Nanobody edits against Sphingomonas CutA

A tryptophan on a β-strand, with the largest side chain a protein can offer, is the most distinctive residue of this site on the divalent-cation tolerance protein CutA from Sphingomonas sp. Leaf33. The site also includes the end of a helix and nearby loops. The binder is a nanobody.

Target sequence: MATIALVHVTFADAAEAERIGSTMIAERLAACVAIHPPCRSIYRWAGKVERGQEVPATFKTAGMRAERLRAAILRLHSFELPVIETVIAEVDAAVERWVGEAIS

Starting nanobody: EVQLAESGGGLVEPGGSLRLSCAASGRTISKFRMGWGRQAPGKQRELVATIHRDVGTYYVDSVKGRFTISRDNAKNTVYLQMNSLKPEDTAVYYCNALDTKGRRGGTESWGQGTQVTVSS

Here is the predicted structure of the unmutated complex.
Amino acid sequence: MATIALVHVTFADAAEAERIGSTMIAERLAACVAIHPPCRSIYRWAGKVERGQEVPATFKTAGMRAERLRAAILRLHSFELPVIETVIAEVDAAVERWVGEAIS
Amino acid sequence: EVQLAESGGGLVEPGGSLRLSCAASGRTISKFRMGWGRQAPGKQRELVATIHRDVGTYYVDSVKGRFTISRDNAKNTVYLQMNSLKPEDTAVYYCNALDTKGRRGGTESWGQGTQVTVSS
């Protein structure tokens, strides 16, 4: 069983998710991005509990490209402290090959 | 609210250079993430270069080594030096400003754009 990296992040809105998502694909930092429906977020910031809407997205890339992807998202992201999470996932070898070709 | 005014676009031959300027007003931009996006006909707007005091600079691969973003906080102005221009750089270039203060950041602002045309 082969592996790829999943990079999870939420964006301020759908327009940001689309813009940054499209850029990461065009830059070959990720093979694809799934942009999910908006979600409600509840979080503590600067001593206050805040509420808002965020747009979750999942990028798929190779393990060796995940840090470059994370850094690029960070530099483009609208949040002061975006939470960008990387998870290693098992996939079929054909999927790993496709991901590798998409980011080469 | 920040207002952005781009200038410096024009017609240039392949291999040429242009310097875009973005004068900001209404807010001091020293702590903003500033950037330049471009939109070619029929394509989505893409950010091609950004600059932030705390995070540094970022360039998409298609412009890396050819474009340089810089800022002058005393003049409240951001620049894009574009060298070795190619026909595929033809687009409307927009200045971008984002106040990243607060967890979710502030309003993202775009200017009205300046046309860059690269043709022989």

All structures and binding effects here are inferred by computation, not observed in experiments. Numbering runs sequentially along each chain and follows no antibody scheme. Each design is compared with the template, the best design so far. The first template is the starting nanobody, which has no reliably predicted pose.

Design 1. The edit is Y to Q at position 58, in CDR2. The ranking is essentially unchanged, and the template stays. Q58 lies against A71, L74 and R75 of the target's helix, but the tyrosine has no dependable pose for comparison.

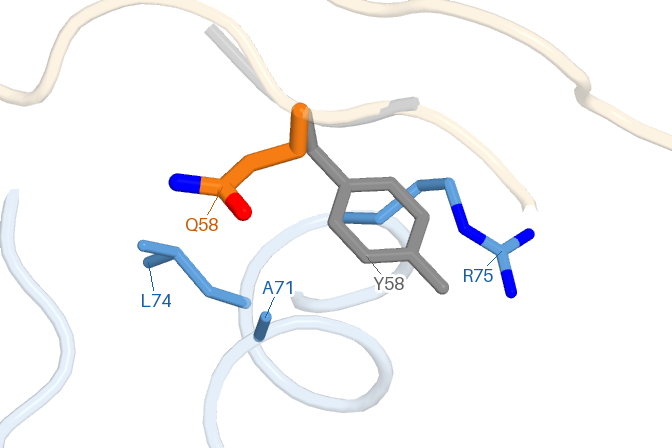
Y to Q at position 58 near target A71, L74 and R75, with the old binder overlaid on the new pose, the old side chain gray, the new one orange and target residues blue. These views use one predicted model apiece and draw its polar contacts as dashes; the text goes by what most predictions agree on, which may be fewer bonds.

Design 2. The edits are Y to D at position 58 in CDR2, with G to S at position 102 and R to N at position 103 in CDR3. The design ranks worse and is dropped. Neither it nor the template docks convincingly, so contacts cannot explain the loss or assign it to one edit.

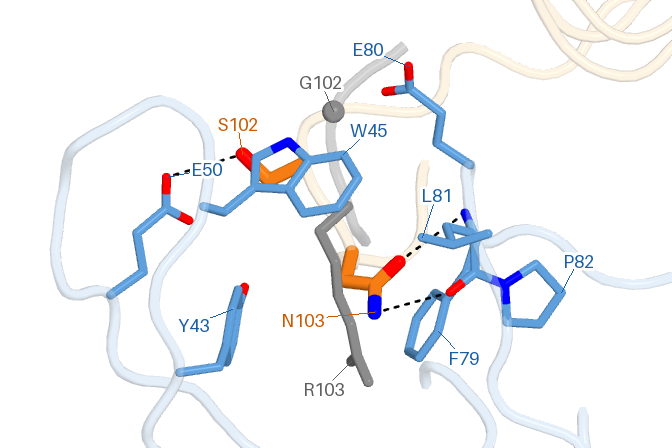
G to S at position 102 and R to N at position 103, with target Y43, W45, F79 and E80 among the residues drawn.

Design 3. In CDR1, the edit is R to S at position 33. Computed binding goes down, and the arginine stays. Serine gives up both reach and positive charge, but the pose remains too uncertain to show whether either matters.

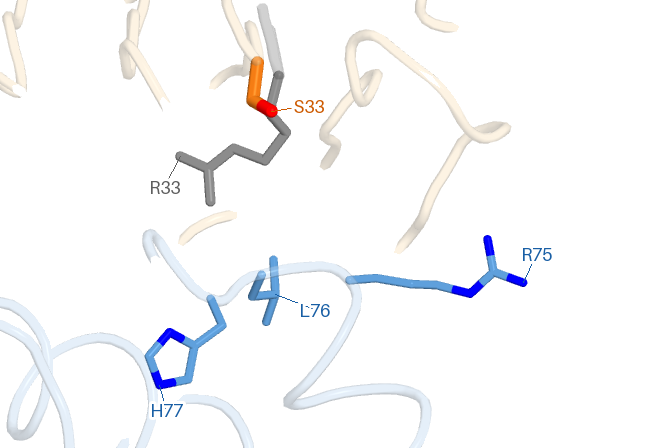
R to S at position 33, with target R75, L76 and H77.

Design 4. The edit is R to W at position 33. This ranks lower than the template and is set aside. A bulky aromatic ring fails to settle the pose, leaving no trustworthy contacts to interpret.

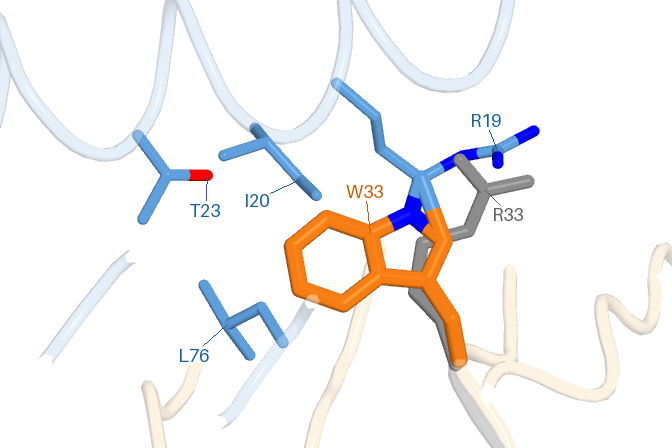
R to W at position 33 near target R19, I20, T23 and L76, with the old binder overlaid on the new pose.

Design 5. In CDR3, the edit is L to Q at position 98. Predicted affinity increases greatly, and this becomes the template. The nanobody now has a credible pose, with Q98 resting against target S78. That modest contact does not explain so large a gain.

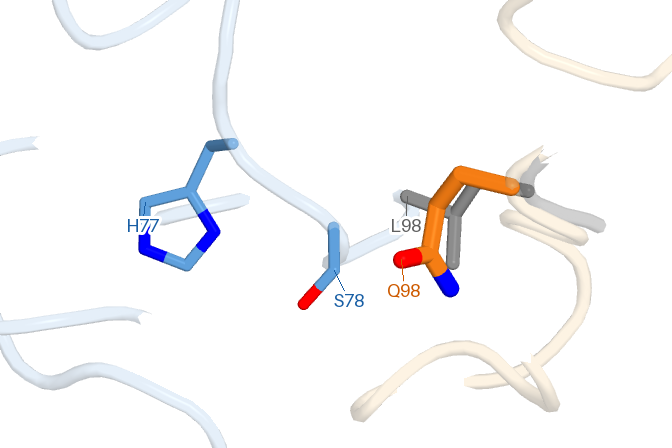
L to Q at position 98, with target H77 and S78.

Design 6. The edits are R to K at position 33, H to R at position 52 and G to P at position 102, one in each CDR. The design ranks better, and all three carry forward. Binder R33 touches target L76 and hydrogen-bonds to its backbone, but sits near the like charge of target R19. K33 avoids that pairing and bonds to the backbone of R75, L76 and H77. Where H52 has no consistent contact, R52 bonds to the backbone of target L74, H77 and F79 and leans on P82. A helix end exposes carbonyl oxygens, which plausibly welcome these positive hydrogen-bond donors. P102 trades the glycine's hydrogen bonds with target E80 for contact with Y43 and W45.

The pose also shifts: binder V55 leaves target L74 and R75, while binder L47 and T50 gain hydrogen bonds to R75. No single edit can be credited from this comparison.

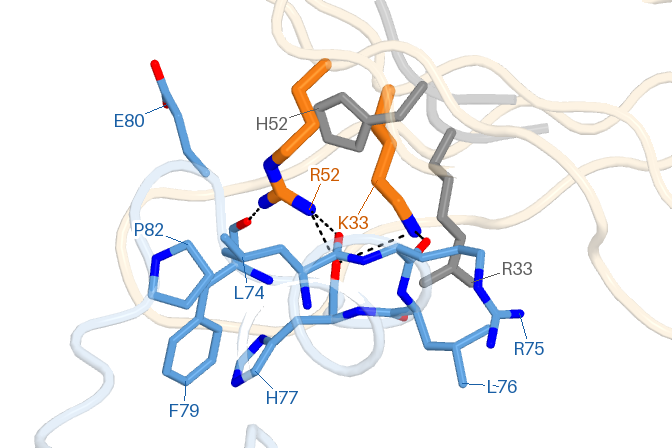
R to K at position 33 and H to R at position 52, with target L74 to H77, F79, E80 and P82.

Design 7. The edit is R to H at position 52, a reversal. Computed binding goes down sharply, so R52 stays. Histidine only grazes target E80, and the bonds to the backbone of L74, H77 and F79 vanish, as does binder T50's bond to R75. Arginine's length and branched donor group appear necessary to span this stretch of backbone.

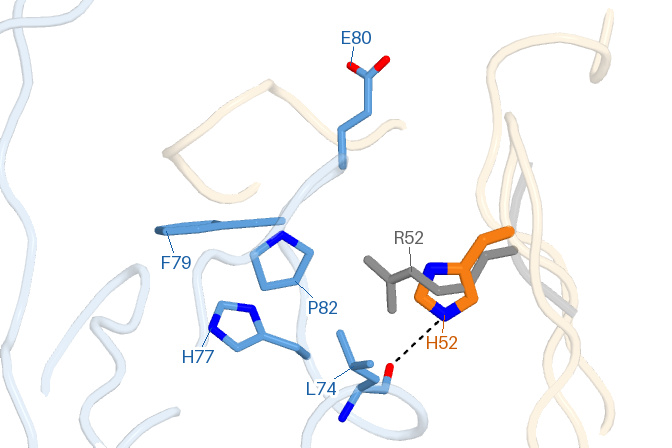
R to H at position 52, with target L74, H77, F79, E80 and P82.

Design 8. In CDR2, the edit is T to W at position 50. It is predicted to weaken binding greatly and is discarded. T50 sits against target R75 and bonds to its backbone, whereas the tryptophan design has no reliable pose. There may be too little room beside the helix for the ring.

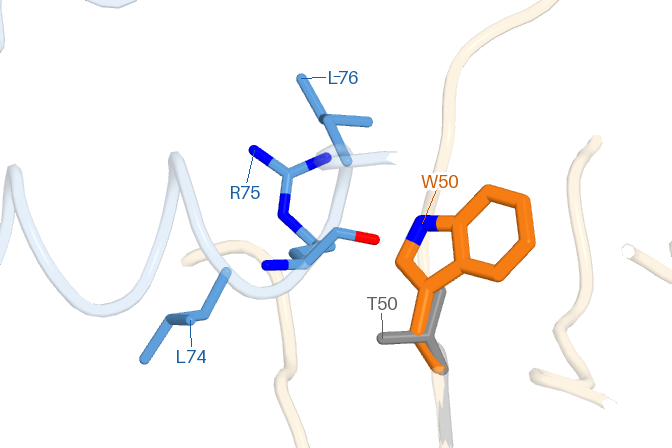
T to W at position 50 near target L74, R75 and L76, with the variant overlaid on the earlier pose.

Design 9. The edit is D to L at position 54, in CDR2. The design ranks higher and becomes the template. The aspartate makes no lasting contact, while leucine nestles against target W45 and E80. The gain probably comes from covering the tryptophan with a nonpolar group and removing a negative charge near E80. Binder R52 shifts its packing from P82 to E80, P102 gains a backbone bond with target L81, and T50 loses its hydrogen bond to R75.

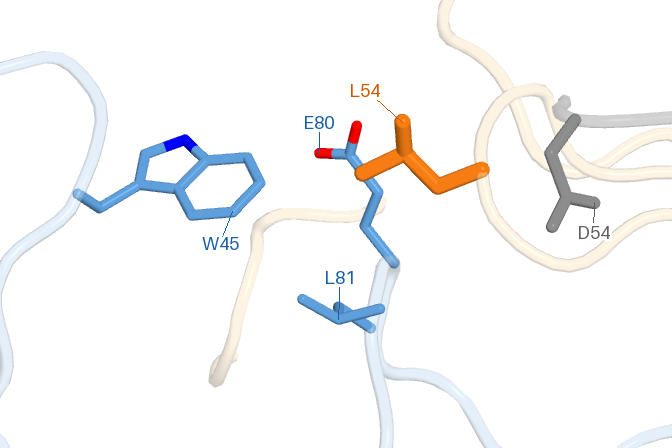
D to L at position 54, with target W45, E80 and L81.

Design 10. The edit is P to G at position 102. Predicted affinity decreases, and proline is retained. P102 lies against target W45 and shares a backbone bond with L81, but glycine merely brushes W45 and E80. CDR3 rearranges: binder R103 gains contacts with W45 and E80 but loses its bond to T10, while T100 leaves F79 and K101 loses its backbone bond with E80. Proline likely both covers the aromatic ring and holds the loop in shape.

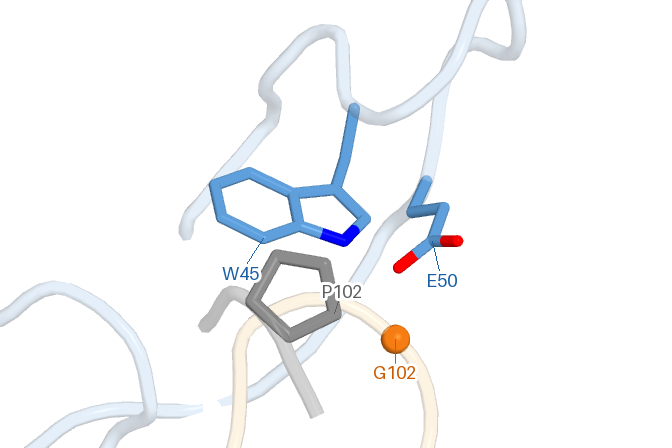
P to G at position 102, with target W45 and E50.

Design 11. The edit is T to D at position 50. The design ranks far worse, leaving the template unchanged. T50 touches target R75, so an acid might seem a natural partner, yet the pose becomes uncertain. Together with design 8, this suggests the position suits a small, uncharged side chain.

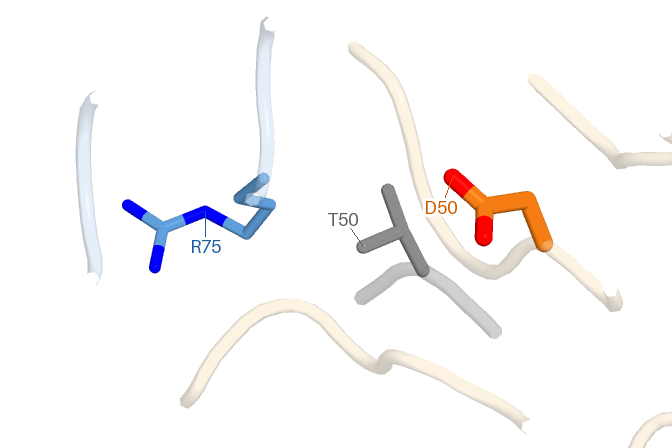
T to D at position 50, with target R75.

Design 12. The edits are Y to N at position 58, Q to L at position 98 and G to S at position 105. Computed binding goes up, and all three enter the template. N58 keeps the tyrosine's contact with target L74 and R75 but not A71. L98 meets S78 just as glutamine does, so the gain in design 5 does not reflect a lasting need for glutamine. In CDR3, G105 only skims target A12, S78 and F79, whereas S105 hydrogen-bonds to D13. That bond may help, but the edits are not separated.

Elsewhere, binder R52 regains P82 and V55 reaches L81. Binder K33 loses its bond to L76, P102 its bond to L81, and T50 its contact with R75.

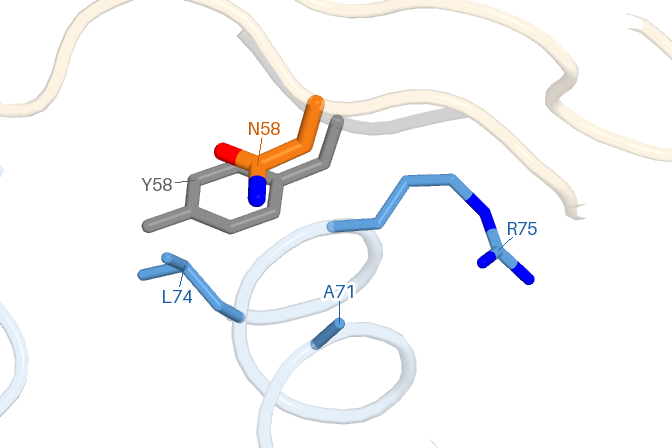
Y to N at position 58, with target A71, L74 and R75.

Design 13. The edits are K to R at position 33, R to G at position 52 and T to S at position 100. The design ranks much lower, and none is kept. R33 preserves the lysine's bonds to the backbone of target R75 and H77. G52 loses all of the arginine's contacts, and S100 in CDR3 keeps target E80 but lets go of F79. Binder S105 loses D13, and new helix bonds from N58 and Y59 do not compensate. Given design 7, losing R52 is the likeliest cause.

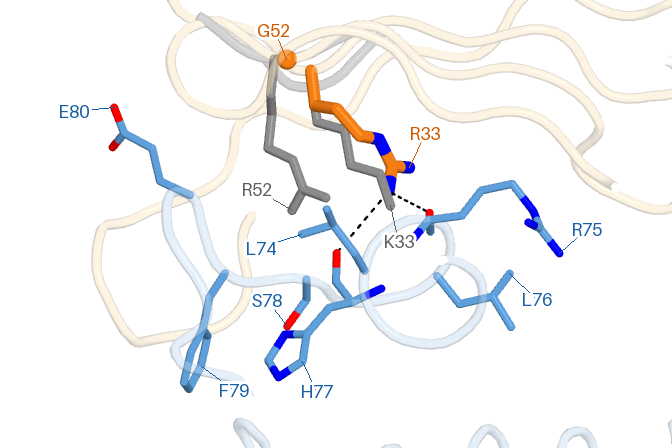
K to R at position 33 and R to G at position 52, with target L74 to E80.

Design 14. The edit is K to G at position 33. Predicted affinity decreases steeply, so lysine stays. Glycine cannot reach the backbone of target R75 and H77. Binder R52 swaps its bond to L74 for one to R75 and leaves P82, while V55 leaves L81. K33 thus seems both to anchor the helix end and to keep R52 in place.

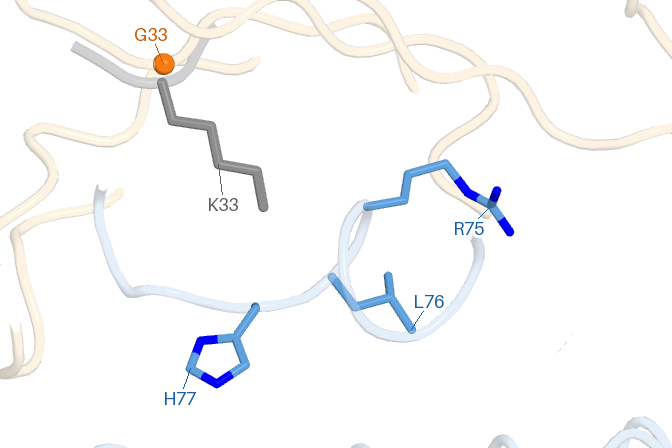
K to G at position 33, with target R75, L76 and H77.

Design 15. The edit is R to E at position 103. It is predicted to weaken binding severely and is not carried forward. R103 forms a salt bridge with target E54, hydrogen-bonds to T10 and lies along Y43 and F79. Glutamate retains only Y43, and binder S105 loses D13. The reversed charge probably conflicts with E54, and new backbone bonds from CDR2 to target E80 do not make up for it.

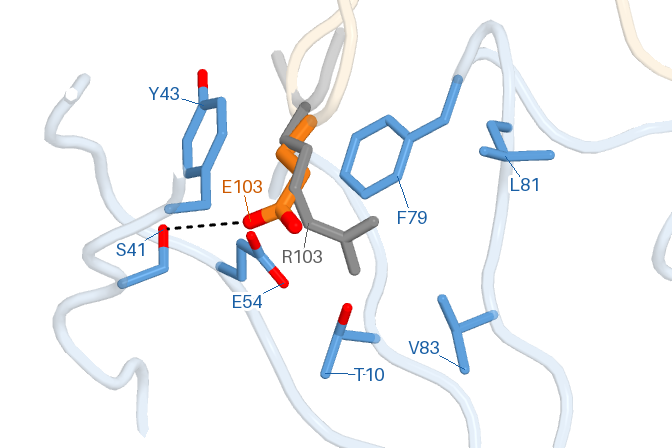
R to E at position 103, with target T10, Y43, E54 and F79 among the residues drawn.

Design 16. The edits, all in CDR3, are L to V at position 98, R to M at position 103 and S to G at position 105. The design ranks far lower, and the template stands. The shorter V98 scarcely reaches target S78, and G105 gives up the bond to D13. M103 keeps contact with target Y43 and F79 but loses T10 and E54. Alongside design 15, this suggests that aromatic packing cannot replace arginine's polar tip, though the other edits may share the blame.

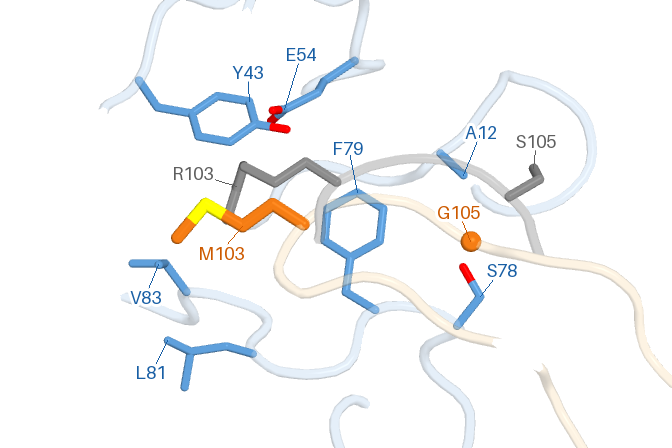
R to M at position 103 and S to G at position 105, with target A12, Y43, E54, S78 and F79 among the residues drawn.

The best overall is design 12, which ranks far above the start and has a confidently predicted interface. It differs from the start by K33, R52, L54, N58, P102 and S105.

Final nanobody: EVQLAESGGGLVEPGGSLRLSCAASGRTISKFKMGWGRQAPGKQRELVATIRRLVGTNYVDSVKGRFTISRDNAKNTVYLQMNSLKPEDTAVYYCNALDTKPRRSGTESWGQGTQVTVSS

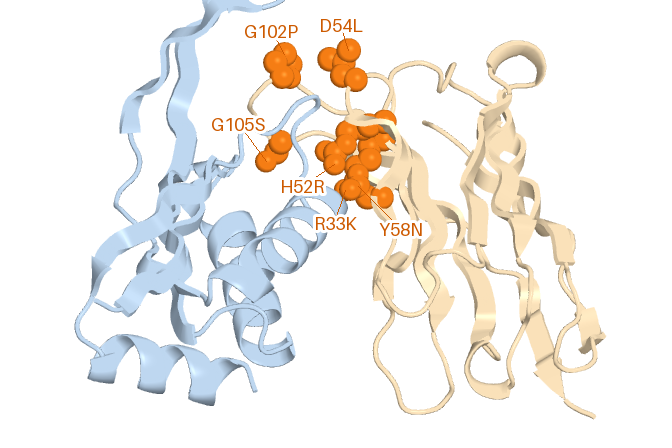
The final complex, with the target pale blue, the binder pale orange and side chains that differ from the start as orange spheres.

For this target, the predictions favor long, positive side chains at three binder positions. K33 and R52 bond to the backbone around the helix end, from target L74 to F79, and R103 pairs with target E54 and T10. Beside target W45 they favor nonpolar side chains, leucine at binder position 54 and proline at 102. Position 50 does best with the small, neutral threonine.

Supporting contacts, not tested singly, include binder S105 with target D13, R53 and the K101 backbone with target E80, and framework D61 with target R68. Position 58 appears tolerant, and the preference at 98 depends on the surrounding sequence. The predictions argue against shortening the side chains at 33 or 52, placing acids at 50, 54 or 103, adding bulk at 50, and loosening CDR3 with glycine at 102.